Target: Sigma-70 region 2, from Actinomycetes.

Target sequence: MGDLDEAASVFTGVRPRLFGIAYRMLGSASEADGLLQDVWLRWQATDRSVVDNPGAFLATTTTRLAIDELRSARARRETYVGPWLRSRSTPARTRSWVPSAGRRWNSRS

Starting minibinder sequence: SNPNGFIVTIIVRIPAPEKIEELKAEKEEAAEKIQEVTDIEIVVYIDGETLVIEIKGKDEDLMEAIAGALAN

Predicted structure:
């Protein structure tokens, strides 16, 4: 009992962050909510003993599921493509990037 | 967030050397989908027998999540 209660507490604590990730990627609150239900199920099934940072793990899981949703792009979700045509014409420009800063992510999980 | 942005470099584990091109293509497809819906720039390339992913952007939280997703 305590294990699932703790898992739920962790999930609830980071859920606003996970929703933000899902929404930024899917563009739909209902799709984000659905995705987070899947994230919760995966969290329950996860061997949490090997998870160093549950928040990071859940954010990663959310992102992977969001990517999977985009890949399955059921006709690219025509409703969202029409109203949410996004421009990717903003090239990265010099002087805004600090190559040696913020290096905290490594291949670990 | 950092107004200057971040660059994150990931070395991706290769399950087998002969699969590096397949893995690269998989990561490139994921990167394309992400870039369609975010302002984050992602470059994937092979360096010898290693797959490298560079992530550039200002949204540290989302970049952390993306780095985790692409690293595995």
């Amino acid at each position: 009992m305590g294990d699932l209660d703790e898992a739920a507490s962790v999930f609830t604590g980071v859920r606003p962050r996970l929703f933000g990730i899902a929404y930024r990627m899917l563009g739909s609150a209902s799709e984000a909510d659905g995705l987070l239900q899947d994230v919760w199920l995966r969290w329950q099934a996860t061997d949490r003993s090997v998870v160093d940072n549950p928040g990071a793990f859940l954010a990663t899981t959310t992102t992977r599921l969001a990517i999977d949703e985009l890949r399955s792009a059921r006709a690219r979700r025509e409703t969202y493509v029409g109203p949410w045509l996004r421009s990717r014409s903003t090239p990265a420009r010099t002087r805004s990037w600090v190559p040696s800063a913020g290096r905290r992510w490594n291949s670990r999980s | 967030s950092n107004p200057n942005g971040f660059i994150v470099t990931i070395i991706v584990r290769i399950p087998a050397p002969e699969k590096i091109e397949e893995l690269k293509a998989e990561k490139e497809e994921a990167a394309e989908k992400i870039q369609e819906v975010t302002d984050i720039e992602i470059v994937v390339y092979i360096d010898g027998e290693t797959l490298v992913i560079e992530i550039k952007g200002k949204d540290e939280d989302l970049m952390e999540a993306i780095a985790g997703a692409l690293a595995n």

All structures and binding outcomes described here were computed predictions, not measurements.

## Candidate 1: I66M

I66, in the binder's second helix, only grazed target T63. Benchmarked against the starting design, which served as the first reference, I66M ranked lower for predicted binding. The variant could not be placed reliably on the target, so its contacts offered no explanation.

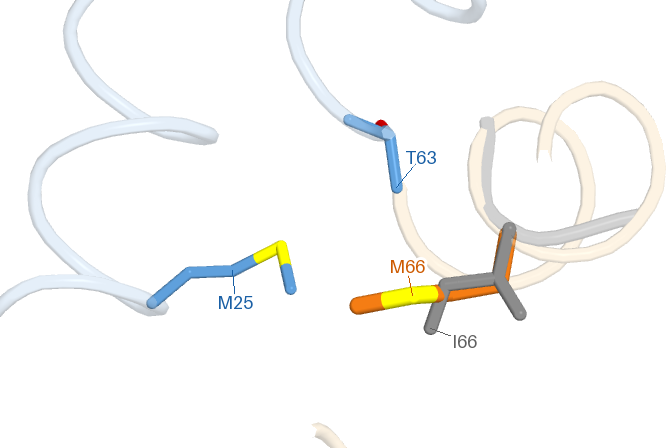
I66M laid onto the reference pose near target M25 and T63, with the old side chain gray, the new one orange and target residues blue. These views use one predicted model apiece and draw its polar contacts as dashes; the description keeps to bonds found in a majority of the models.

## Candidate 2: V43T and D61E

Binder V43, in the second strand, had no consistent contact with the target, while D61, in the second helix, formed a salt bridge with target R17. With V43T and D61E together, predicted binding improved, and this candidate became the reference.

T43 also lacked a consistent contact, and E61 paired with target R24. The binder shifted, losing backbone hydrogen bonds from its Q35 and T38 to target R88 and the contact between its K56 and target W97. Glutamate's longer reach may have suited the nearby arginines, but neither substitution was tested alone.

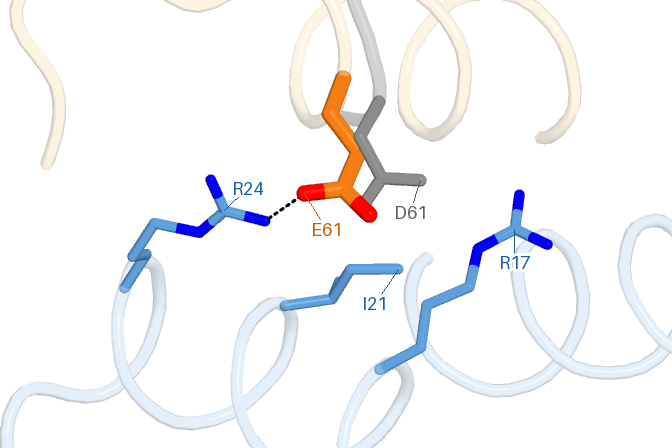
D61E beside target R17, I21 and R24.

## Candidate 3: E29R and E36D

In the binder's first helix, E29 lay against target R71 and formed a salt bridge with it, while E36 paired with target R74. Following E29R and E36D, the binder was expected to bind far less tightly than the reference. No dependable bound arrangement emerged. R29 probably repelled target R71, and the shorter D36 may have struggled to reach target R74, though their effects could not be separated.

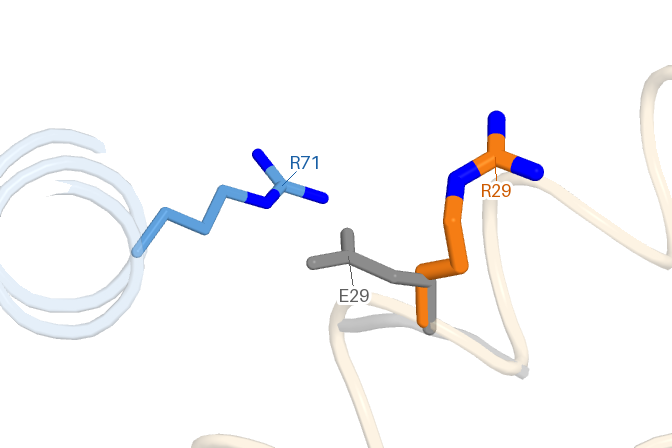
E29R laid onto the reference pose beside target R71.

## Candidate 4: L62V

L62, in the binder's second helix, rested against target R24 and M25. Compared with the reference, L62V ranked lower for predicted binding. The binder sat differently, with V62 touching only target M25. Valine is shorter and less favorable in helices than leucine, so it probably could not cover both the methionine and the nonpolar stem of the arginine.

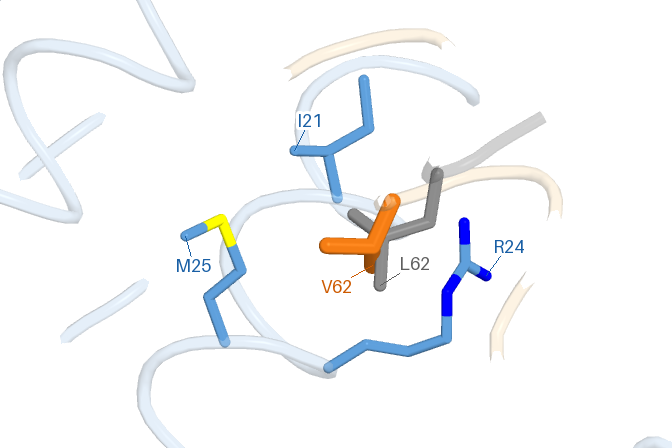
L62V with target I21, R24 and M25.

## Candidate 5: E26T and A30G

Both substitutions fell in the binder's first helix, where E26 brushed target R71 and A30 lightly contacted target I67 and R71. With E26T and A30G, modelled binding suffered badly, and the binder's placement became uncertain. Glycine and threonine both favor helices less than the residues they replaced, so a less stable helix was a plausible cause. The pair did not show which mattered more.

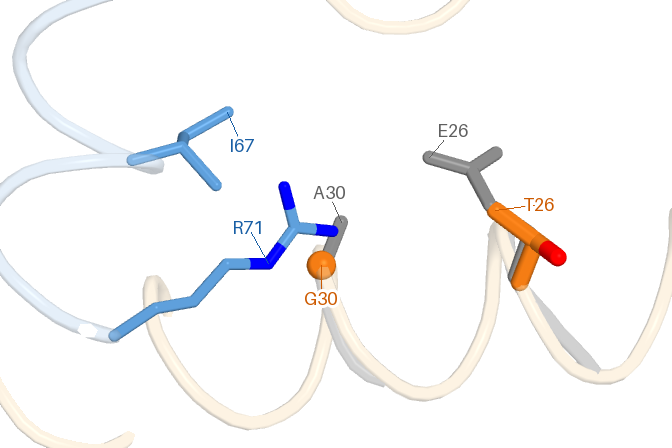
E26T and A30G laid onto the reference pose near target I67 and R71.

## Candidate 6: A30E

Binder A30, with its slight contact to target I67 and R71, was next changed alone. Following A30E, the binder was predicted to hold the target more tightly, and the substitution was carried forward.

In a different pose, E30 formed salt bridges with target R64 and R71 and lay against I67 and R71. It also came close to the like charge of target D68. Pairing with the arginines while adding nonpolar contact apparently outweighed that repulsion.

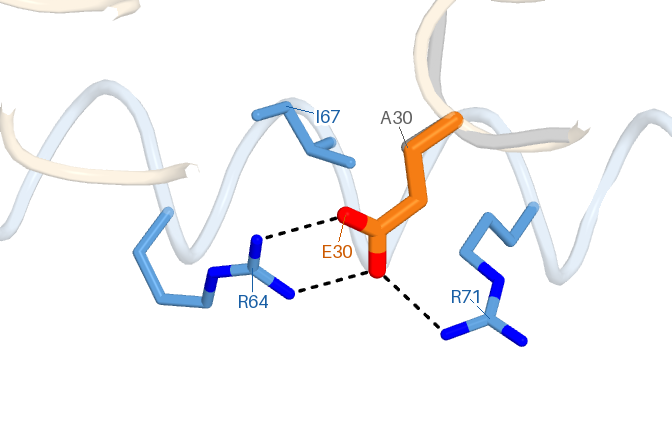
A30E with target R64, I67 and R71, the old binder laid onto the new pose.

## Candidate 7: K33E

K33, one turn farther along the binder's first helix, leaned on target L70 and R71. Benchmarked against the reference, K33E ranked far lower for predicted binding. It yielded no trustworthy pose. Despite the nearby arginines, this position may have relied on lysine's long hydrocarbon stem, and glutamate would have brought a charge closer to the target's leucine.

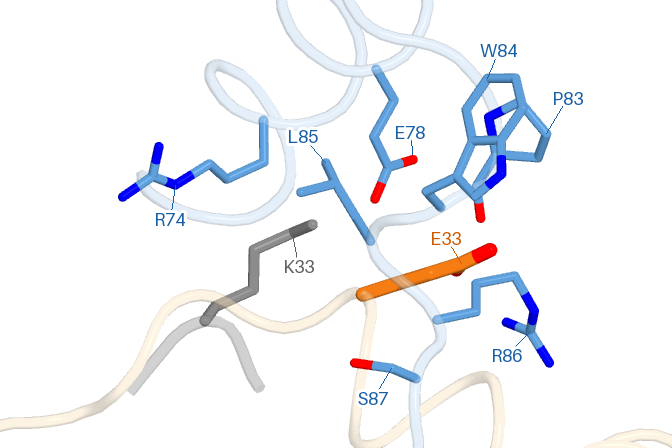
K33E laid onto the reference pose, with target residues including R74, E78, W84 and R86.

## Candidate 8: K33W and A65W

Tryptophan replaced both binder K33, which contacted target L70 and R71, and second-helix A65, which sat against target A59 and T63. With K33W and A65W, predicted binding suffered greatly. The complex was too uncertain for contacts to be assigned. One or both large rings may have crowded the interface, but neither could be blamed individually.

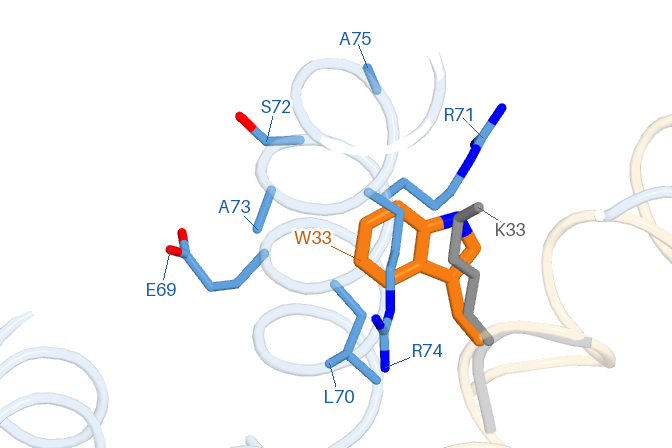
K33W laid onto the reference pose beside target E69 through A75.

## Candidate 9: A65P

Binder A65, the small residue facing target A59 and T63, became proline. Following A65P, the binder was expected to bind much less tightly than the reference. P65 touched target I21 and A59 in a shifted pose, and binder E61 lost the salt bridge it had by then formed with target R17. Proline lacks the backbone amide hydrogen that a helix uses for bonding, so it probably distorted the second helix.

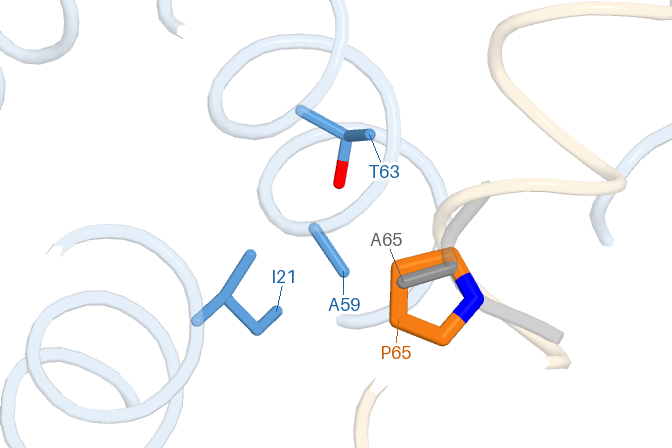
A65P with target I21, A59 and T63, the old binder laid onto the new pose.

## Candidate 10: A65T

The same binder alanine, next to target A59 and T63, was changed to threonine. Set against the reference, A65T ranked far lower for computed binding. The binder shifted, and T65 kept no consistent contact with the target. A polar, beta-branched side chain probably fitted poorly where a small, helix-favoring one had sat, a reading also compatible with the proline and tryptophan variants.

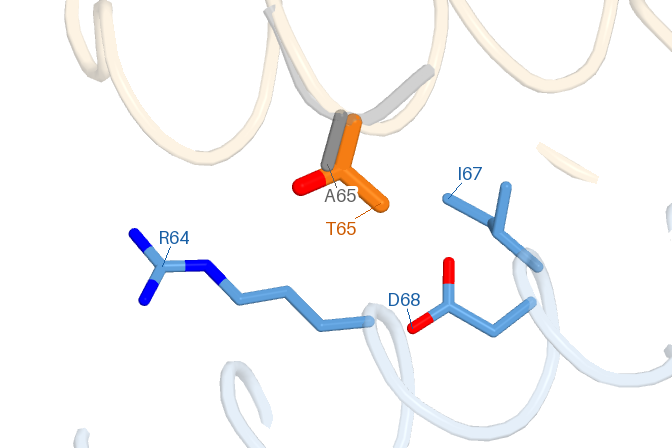
A65T with target R64, I67 and D68, the old binder laid onto the new pose.

## Candidate 11: E30Y

Binder E30 bridged target R64 and R71, contacted I67 and lay near D68. With E30Y, predicted binding fell sharply. The pose changed, and Y30 touched only target R71. Removing the negative charge would have relieved any repulsion from target D68, but losing the salt bridges and the I67 contact apparently cost much more.

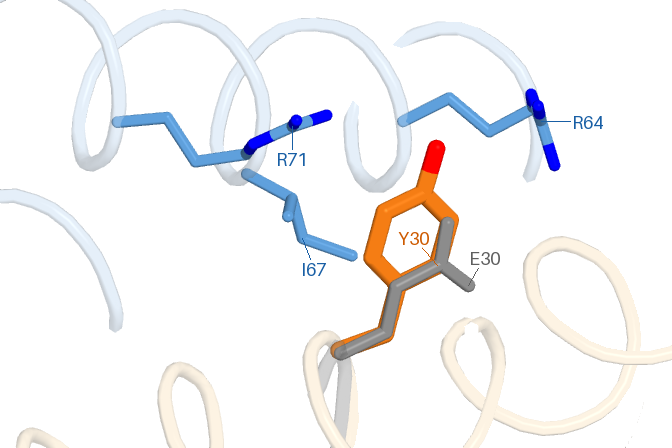
E30Y with target R64, I67 and R71, the old binder laid onto the new pose.

## Candidate 12: K33I

Isoleucine replaced binder K33, which lay against target L70 and R71. Following K33I, the binder was predicted to bind far more tightly, and this candidate became the reference.

I33 kept those contacts and added target R74. The pose shifted, and binder E32 gained a salt bridge with that same arginine. A compact hydrophobic side chain probably suited the surface formed by the leucine and the arginine stems, while removing a positive charge from an already positive patch. The K33E result suggested that removing the positive charge was not enough by itself.

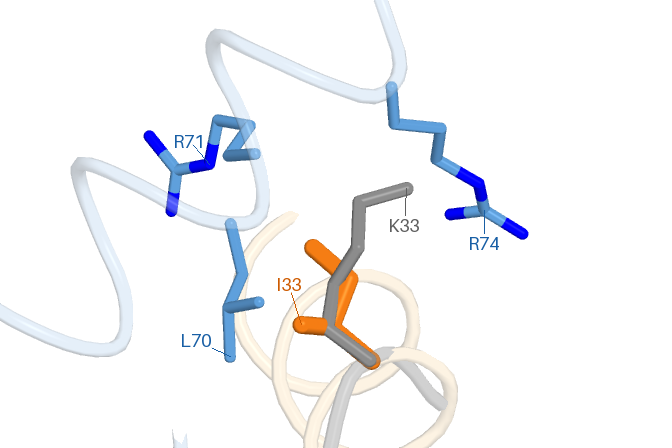
K33I with target L70, R71 and R74, the old binder laid onto the new pose.

## Candidate 13: K27N

K27, in the binder's first helix, sat near target R64, which carried the same charge. Benchmarked against the new reference, K27N ranked far lower for predicted binding. No reliable placement was found. The contacts did not explain this, since the substitution removed an apparent repulsion. Asparagine's weak preference for helices was one possible cause.

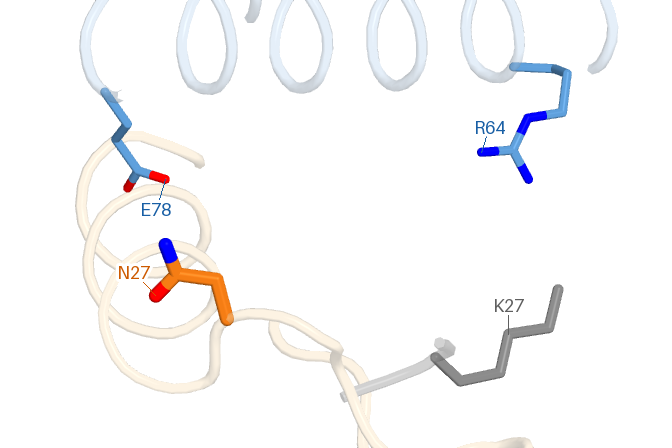
K27N laid onto the reference pose with target R64 and E78.

## Candidate 14: I34K and I66A

Binder I34, in the first helix, pressed against target I67, and binder I66, in the second, against target T63. With I34K and I66A, modelled binding deteriorated severely. The binder had no well-defined position on the target. Lysine put a charge at a hydrophobic contact and alanine removed nonpolar bulk, and either or both could have caused the loss.

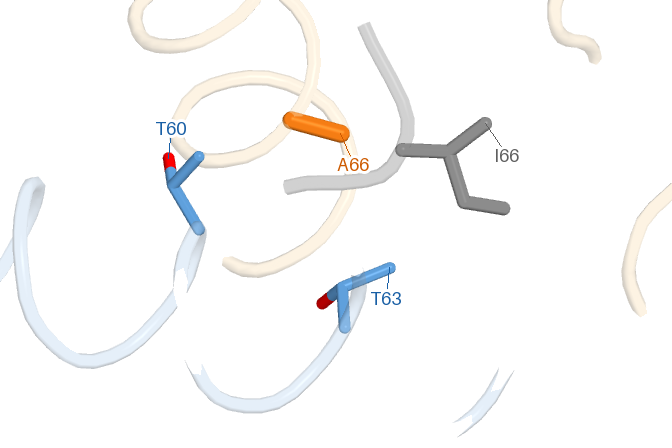
I66A laid onto the reference pose near target T60 and T63.

## Candidate 15: E30L and I33L

Binder E30 paired with target R64 and R71 and touched I67, while binder I33 covered target L70, R71 and R74. Following E30L and I33L, the binder was expected to bind less tightly than the reference.

In a shifted pose, L33 retained isoleucine's partners, whereas L30 kept only target I67. The lost salt bridges were therefore the likelier cause, although the combined change could not establish that I33L was harmless.

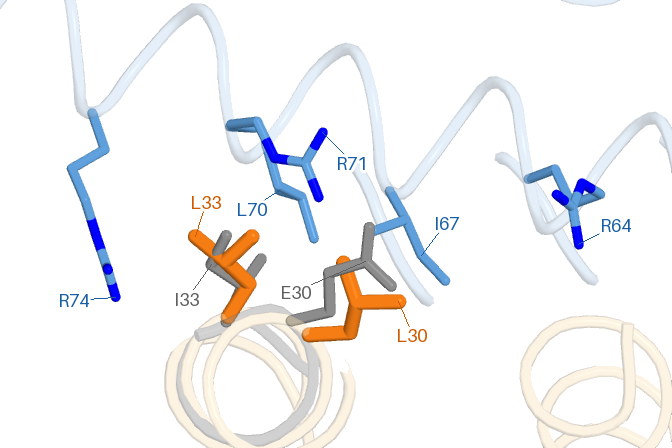
E30L and I33L with target R64, I67, L70, R71 and R74.

## Candidate 16: E32M

E32, in the binder's first helix, formed a salt bridge with target R74. Compared with the reference, E32M ranked far lower for predicted binding. Its bound pose was unresolved. Methionine is comfortable in helices but uncharged, which pointed to loss of the charge pairing as the likely reason.

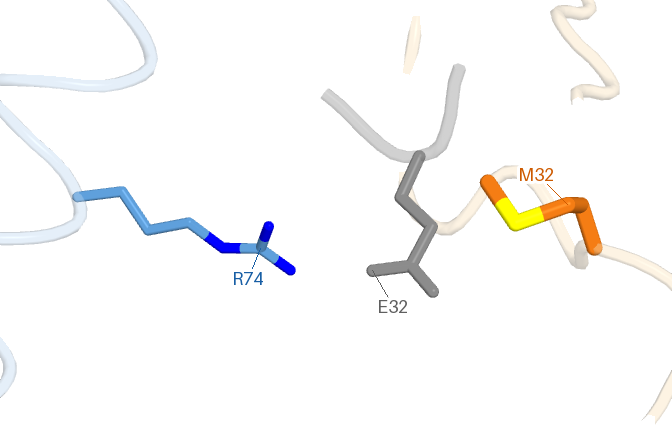
E32M laid onto the reference pose beside target R74.

## Final design and what the predictions favored

Candidate 12 was the best overall. It carried V43T, D61E, A30E and K33I, ranked far above the starting design for predicted binding, and had a confidently modelled interface.

Final sequence: SNPNGFIVTIIVRIPAPEKIEELKAEKEEEAEIIQEVTDIEITVYIDGETLVIEIKGKDEELMEAIAGALAN

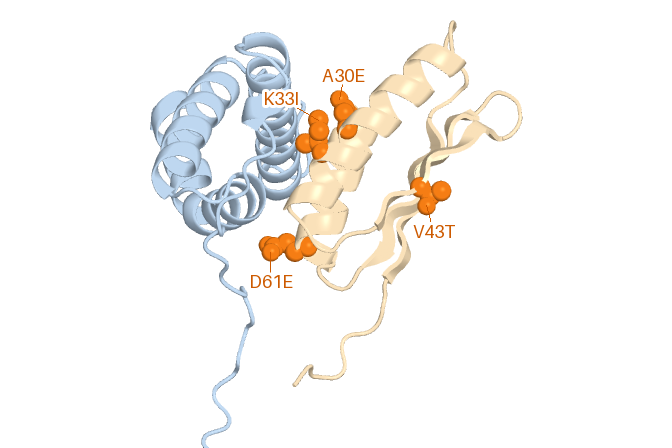
The whole final complex, with the target pale blue, the binder pale orange and side chains that differ from the start as orange spheres.

The predictions favored two binder helices presenting nonpolar side chains, bordered by acidic ones, to the target's arginine-rich helices. Isoleucine at binder position 33 covered target L70, R71 and R74, and leucine at 62 spanned target R24 and M25. Binder I34 met target I67, V37 met target M25 and L70, and I66 met target T63. Binder A69 touched target T63 and R64, with a backbone hydrogen bond to the latter.

Among the acidic positions, the predictions favored glutamate at binder 30, facing target R64 and R71, and at 32, facing target R74. Binder E36 also paired with target R74, D59 with target R24, and E61 with target R17 and R24, though none of these three was tested alone.

The predictions disfavored a charge at binder position 33, loss of the acid at 30 or 32, valine at 62 and methionine at 66. They also favored keeping A65 small and retaining K27, and argued against introducing residues poorly suited to helices, even where direct contact with the target was slight.